The starting design was a nanobody modelled against a short-chain dehydrogenase from Bacillaceae. Its CDR1 and CDR2 lay against a target helix, CDR3 ran along a target strand, and framework residues helped cradle an exposed phenylalanine. Every structure and outcome here was computed, and no binding was measured.

Target sequence: MVANKVVFITGAASGIGYEIGVEFAKQGAKIAFSDVNENVHEVVKDLNEKGYDCISFTCDVTKEDDIQQSIQATFNHYGRMDVLIGVASGKCGFTTLSIFQGR

Starting nanobody: QVQLQESGGGLVQAGGSLRLSCAASGRTDSIILMGWFRQAPGKEREFVAAVIVISGRTYNADSVKGRFTISRDNAKNTVSLQMNSLKPEDTAVYYCAALAIDEDTGLSIDYWGQGTQVTVSS

Backbone model:
Amino acid sequence: MVANKVVFITGAASGIGYEIGVEFAKQGAKIAFSDVNENVHEVVKDLNEKGYDCISFTCDVTKEDDIQQSIQATFNHYGRMDVLIGVASGKCGFTTLSIFQGR
Amino acid sequence: QVQLQESGGGLVQAGGSLRLSCAASGRTDSIILMGWFRQAPGKEREFVAAVIVISGRTYNADSVKGRFTISRDNAKNTVSLQMNSLKPEDTAVYYCAALAIDEDTGLSIDYWGQGTQVTVSS
């Protein structure tokens, strides 16, 4: 249940991350879509035209400053941040957040 | 907080079929994604298939398209991988994986099973 939650998702321009973001938006969440690929901005523009409340960031998850800036901007925009989802489709598993565990 | 247990691995001839299962226990209501990875000897682990829990939408790696089907039993927190038309290159340890949201931190985290061996002989 993510209704009224603010969710930040990495790897969200395509694939699994995109689909999770869209499904959470359909359930009433407010989504920050982030990806290293700048086409994430067009993805969010399309979603906004369909009436979903979301924002976008170009963000390289290997750079802590990018993550911190994007998270701060999400908080500044929505006033809260409840869930952080790091999505990868590679060999390391589903989440990218293991790099930052222990922080 | 989540435990995953695979079953169904074994030895099969090329062209044959196997069905893997993965049962989740613990705080399973936090799982948003379940799926399978595999690792062949001397190779890096690779994505095989996934299902998004809330939508039922599935994804397959290109190497298994049309041959493998992932499915989920919502009532039992079980995912299955139906593997058809098996090839020797499908030989690997298959790992169940789940992405869950940690309720205390709000951060996503991976959980892994122990793996089950699939061997496809020619």
């Amino acid at each position: 249940m993510v209704a009224n939650k603010v969710v930040f998702i990495t790897g969200a321009a395509s694939g699994i991350g995109y689909e999770i973001g869209v499904e959470f938006a359909k359930q009433g969440a407010k989504i920050a879509f982030s990806d290293v690929n700048e086409n994430v901005h067009e993805v969010v523009k399309d979603l906004n035209e369909k009436g979903y409340d979301c924002i976008s960031f170009t963000c390289d998850v290997t750079k802590e400053d990018d993550i911190q800036q994007s998270i701060q901007a999400t908080f500044n925009h929505y006033g809260r941040m409840d869930v952080l989802i790091g999505v990868a489709s590679g060999k390391c598993g589903f989440t990218t957040l293991s790099i930052f565990q222990g922080r | 907080q989540v435990q995953l247990q695979e079953s169904g691995g074994g030895l099969v001839q090329a062209g044959g079929s196997l069905r893997l299962s993965c049962a989740a226990s613990g705080r399973t209501d936090s799982i948003i994604l379940m799926g399978w990875f595999r690792q062949a000897p001397g190779k890096e682990r690779e994505f095989v298939a996934a299902v998004i829990v809330i939508s039922g939408r599935t994804y397959n790696a290109d190497s298994v398209k049309g041959r493998f089907t992932i499915s989920r039993d919502n009532a039992k927190n079980t995912v299955s991988l139906q593997m058809n038309s098996l090839k020797p290159e499908d030989t690997a340890v298959y790992y169940c994986a789940a992405l869950a949201i940690d309720e205390d931190t709000g951060l996503s985290i991976d959980y892994w099973g122990q793996g089950t061996q699939v061997t496809v002989s020619s």

Numbering is sequential along each chain, not by antibody convention. All mutations were in the binder, and each round was built on and compared with the current lead, initially the starting design.

## Round 1: positions 32 and 108

I32T/S108K changed CDR1's I32, which touched target I20 and I85, and CDR3's S108, which hydrogen-bonded to target L84, G86 and T95. The pair was predicted to be very damaging. No reliable binding mode emerged, perhaps because threonine offered less nonpolar surface or lysine crowded the strand.

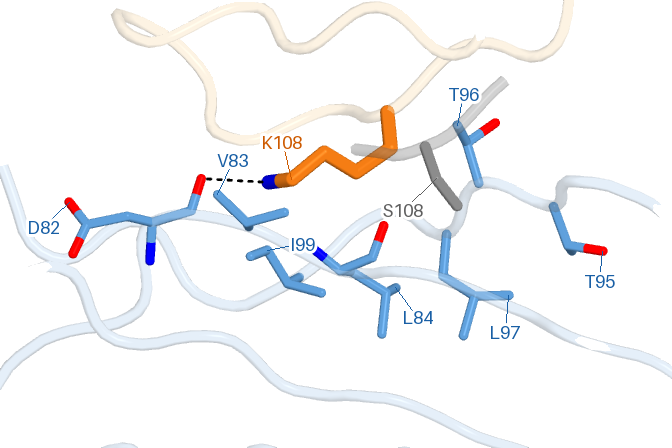
S108K near target L84 and T95, with the old side chain gray, the new one orange and target residues blue. Only one of the repeated predictions is pictured each time, with dashes for its possible hydrogen bonds; the description keeps to bonds found in a majority of the models.

## Round 2: positions 35, 52 and 99

In G35D/I52V/L99Y, G35 had grazed target F94, I52 had contacted target E19 and I20, and L99 had rested on target F94 and T95. Predicted affinity was lower. Y99 hydrogen-bonded to the target's G86 backbone, but V52 made only glancing contact, the binder shifted, and its F37, A50 and A97 left F94. Aspartate may have suited that nonpolar cradle poorly.

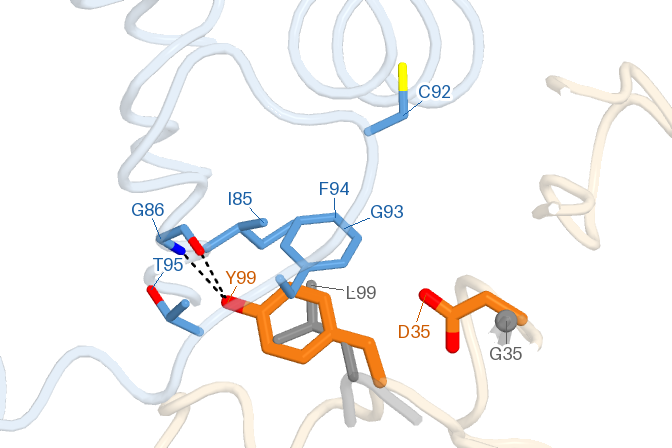
L99Y and G35D with target I85, G86, G93 and F94.

## Round 3: positions 99 and 107

L99M/L107I replaced the CDR3 leucines touching target F94 and T95, and target L84 and L97, respectively. This was computed to be favorable, making it the current lead. M99 bridged target I85 and F94, while I107 met target L84 and F100. Either reshaped side chain may have fitted this hydrophobic surface better.

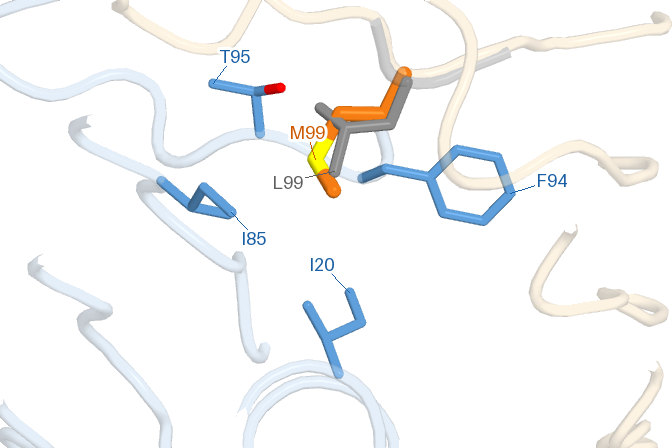
L99M with target I20, I85, F94 and T95.

## Round 4: positions 99 and 107

M99L/I107Y altered those same residues, which touched target I85 and F94, and target L84 and F100. The change was expected to hurt binding. L99 returned to F94 and T95, and Y107 lay on L84 and L97. Giving up I85 and F100 plausibly explained the decline.

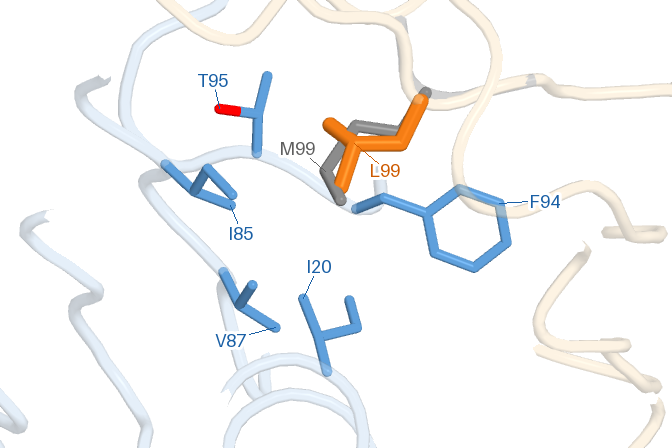
M99L with target I85, F94 and T95.

## Round 5: positions 33 and 108

L33F/S108Q enlarged L33, which sat against target I16 and F94, and S108, which was bonded to the backbone of target L84 and G86. The prediction was that this would be highly harmful. The complex could not be modelled dependably, so crowding at either position remained only a guess.

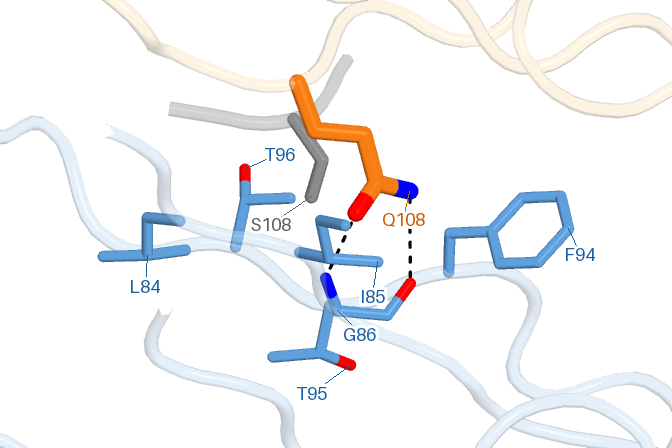
S108Q with target L84, I85 and G86.

## Round 6: positions 32, 106 and 109

Before I32P/G106D/I109M, I32 contacted target I85, G106 shared a backbone hydrogen bond with target L84, and I109 brushed target T95. Predicted affinity fell sharply, and the binder's placement was uncertain. Proline may have distorted CDR1, or aspartate may have been repelled by target D82.

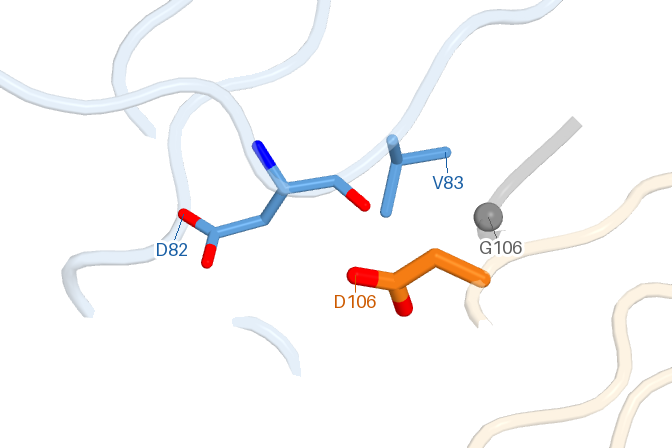
G106D laid onto the earlier design's pose, beside target D82 and V83.

## Round 7: positions 101 and 106

I101E/G106Q changed I101, which covered target V83 and I85, and G106, the backbone partner of target L84. It was computed to be unfavorable. Q106 preserved the backbone bond, whereas E101 kept V83 but lost I85. A charge probably suited these nonpolar residues poorly, though replacing glycine may also have strained the loop.

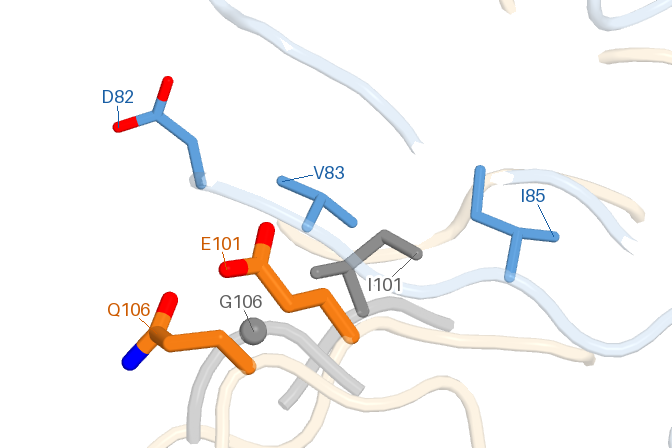
G106Q and I101E with target D82, V83 and I85.

## Round 8: positions 105 and 108

T105K/S108N involved T105, which had no lasting target contact, and S108, which was paired with the target strand. The mutations were predicted to be harmful. K105 found no steady partner. N108 bonded to target G86 and T95 but dropped the backbone bond to L84, and binder I32 and M99 left target I85. New polar contacts apparently could not compensate.

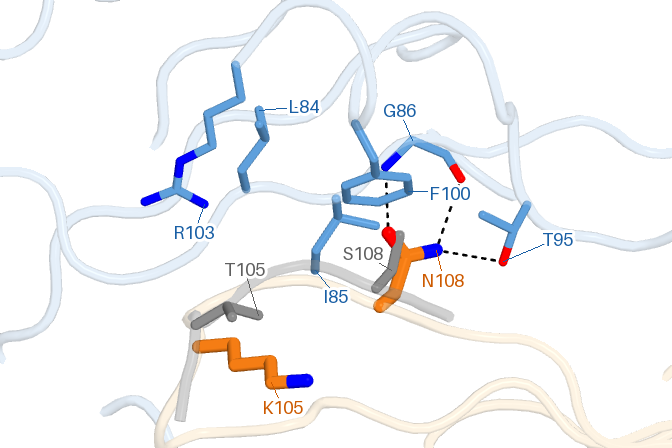
S108N and T105K with target L84, G86, T95 and R103.

## Round 9: positions 33 and 55

L33I/S55F replaced L33, next to target I16 and F94, and CDR2's S55, next to target E23. Predicted affinity went down. I33 added target I20 and F55 added target E19, while binder I32 lost target I85 and binder I52 lost E19. These exchanges offered no clear explanation.

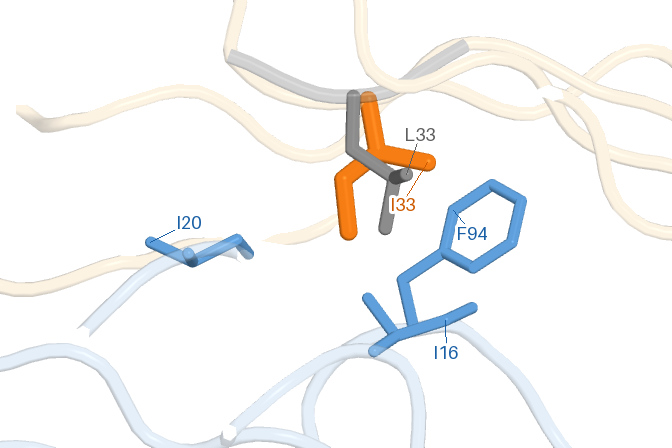
L33I with target I16, I20 and F94.

## Round 10: positions 32, 52 and 99

Going into I32F/I52F/M99K, I32 touched target I85, I52 touched target E19 and I20, and M99 touched target I85 and F94. The trio was predicted to be advantageous and became the current lead. F32 spanned target I20, F24 and I85, and F52 extended to target E23. K99 lay along I20 and hydrogen-bonded to the target's G86 backbone, while binder S55 and R57 gained hydrogen bonds to the helix. Fuller helix coverage seemingly outweighed lost F94 contacts, though no single mutation could be credited.

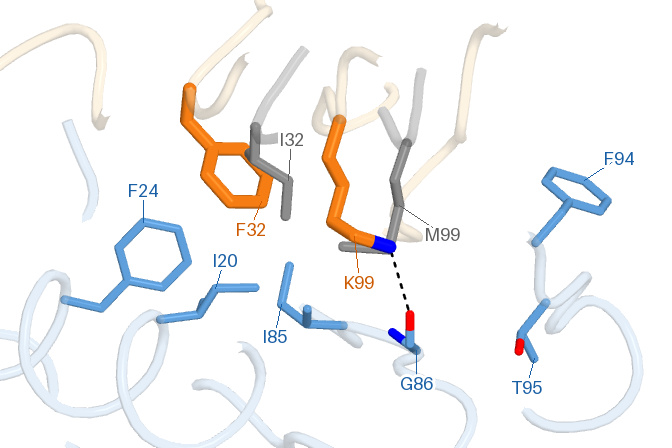
M99K and I32F with target I20, F24, I85 and G86.

## Round 11: positions 59 and 99

Y59V/K99G shortened CDR2's Y59, which lay over target G15, I16 and E19, and K99, which reached target I20 and G86. This was predicted to be tolerated, with little change, and the current lead stayed. V59 retained only E19, and G99 skimmed target F94. Binder F47 and A50 regained F94, possibly offsetting the losses.

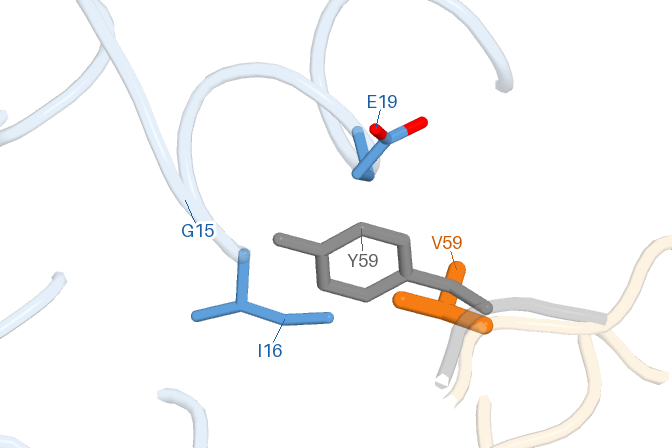
Y59V with target G15, I16 and E19.

## Round 12: positions 33 and 101

L33H/I101T altered L33, now on target I16 and I20, and I101, now on target F24, V83 and I85. It was expected to hurt binding severely. No trustworthy arrangement of the chains was found. Both mutations brought polar groups into hydrophobic contacts, where shedding water is likely to be costly.

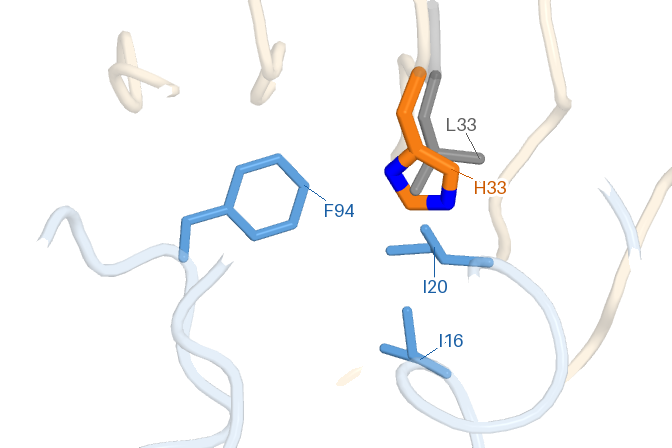
L33H with target I16, I20 and F94.

## Round 13: positions 33, 57 and 99

L33F/R57Q/K99L changed L33, on target I16 and I20; R57, salt-bridged to target E19 and E23; and K99, on target I20 and G86. Predicted affinity was much lower. F33 and L99 both contacted target F94 instead of I20, and Q57 scarcely reached E23. Losing the salt bridges and the I20 packing probably contributed.

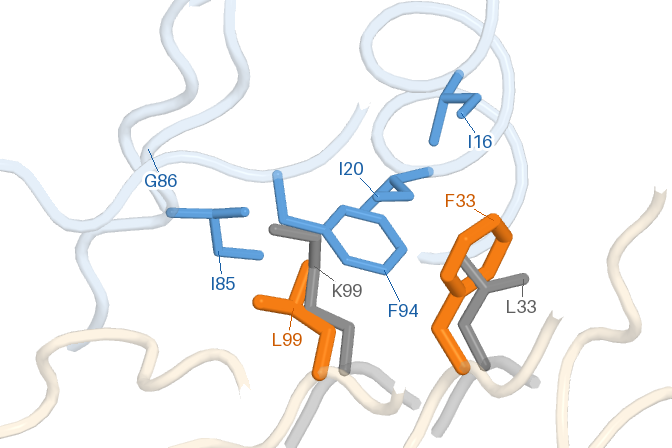
K99L and L33F with target I16, I20, G86 and F94.

## Round 14: positions 29 and 59

D29G/Y59I replaced CDR1's D29, which lacked a stable target partner, and Y59, which covered target G15, I16 and E19. The pair was predicted to be helpful and gave the next current lead. G29 lightly touched target M1, and I59 kept only E19. The contacts did not explain the gain, although removing a negative charge might have suited this acidic face.

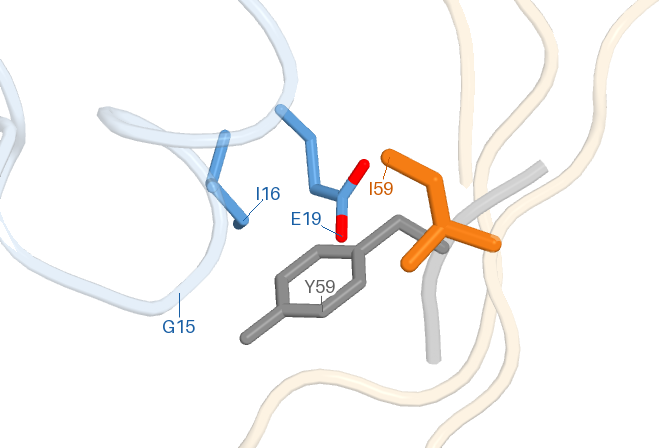
Y59I with target G15, I16 and E19.

## Round 15: positions 52 and 106

F52D/G106L swapped out F52, which lay across target E19, I20 and E23, and G106, bonded to target L84. This was computed to be strongly unfavorable, leaving no credible docked structure. Aspartate between two glutamates would probably be repelled, and leucine may have disturbed CDR3.

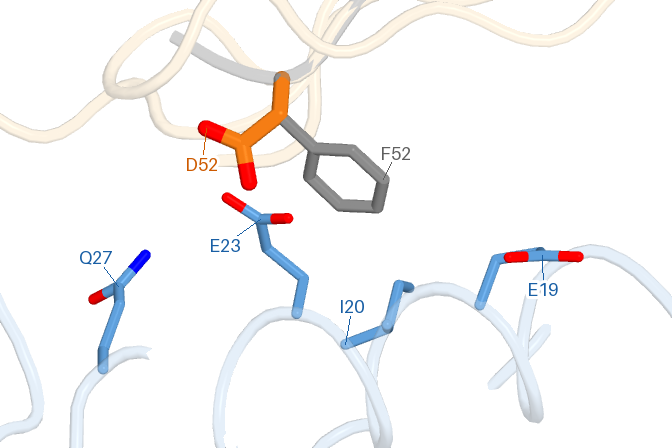
F52D laid onto the earlier design's pose, with target E19, I20 and E23.

## Round 16: positions 32, 52 and 107

F32I/F52I/I107R changed F32, on target M1, I20, F24 and I85; F52, on target E19, I20 and E23; and I107, on target L84 and F100. Predicted affinity dropped steeply. I52 held the same partners, but I32 kept only I85, and R107 left L84 while bonding to the F100 backbone. Reduced hydrophobic packing was a likely cause.

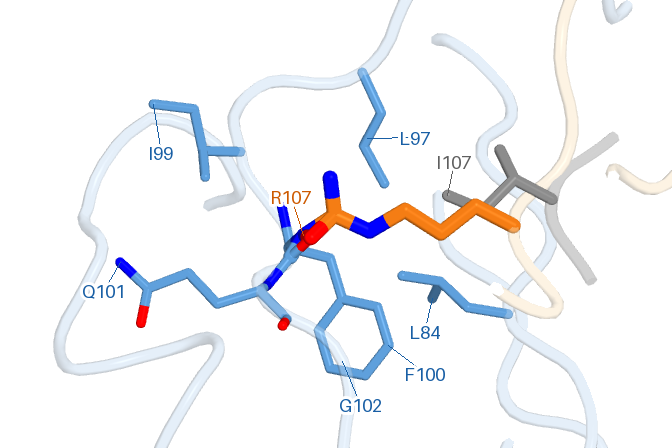
I107R with target L84, L97 and F100.

## Round 17: positions 106 and 108

G106D/S108D replaced both residues that formed backbone hydrogen bonds with target L84. It was predicted to be severely damaging. D106 hardly touched target D82, and D108 paired with the D82 backbone instead of L84. Binder K99 also lost its bond to target G86. The strand pairing appeared to have slipped, perhaps because of the added charges.

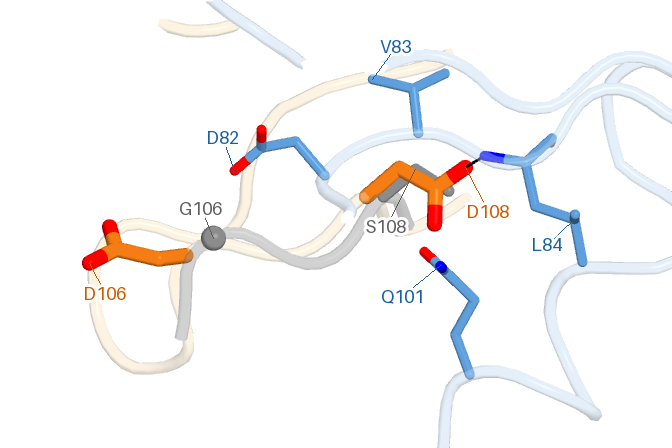
S108D and G106D with target D82, V83 and L84, the old binder laid onto the new pose.

## What the target wants

The best design came from round 14 and carried D29G/I32F/I52F/Y59I/L99K/L107I. Its predicted affinity was far higher than the start's, and its interface was modelled with confidence.

Final nanobody: QVQLQESGGGLVQAGGSLRLSCAASGRTGSIFLMGWFRQAPGKEREFVAAVFVISGRTINADSVKGRFTISRDNAKNTVSLQMNSLKPEDTAVYYCAAKAIDEDTGISIDYWGQGTQVTVSS

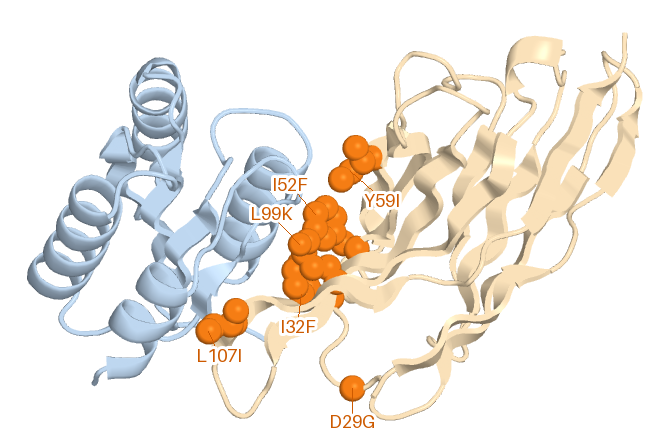
The final complex, with the target pale blue, the binder pale orange and side chains that differ from the start as orange spheres.

Because mutations always came in groups, preferences at single positions were inferences. The predictions favored covering target I20, F24, V83 and I85 with hydrophobic binder residues: phenylalanines at 32 and 52, leucine at 33 and isoleucine at 101. Binder I107 suited target L84 and F100, while binder R57 and S55 supplied charged and polar partners for the helix glutamates E19 and E23.

Along the target strand, the predictions favored small binder residues, G106 and S108, paired with the L84 backbone; every variant replacing either fared worse. Binder positions 59 and 99 were more permissive, ending as isoleucine and lysine, and close packing on target F94 appeared dispensable.

The predictions argued against polar replacements at binder 32, 33, 101 and 107, larger residues at 106 and 108, and acidic side chains facing target E19, E23 or D82.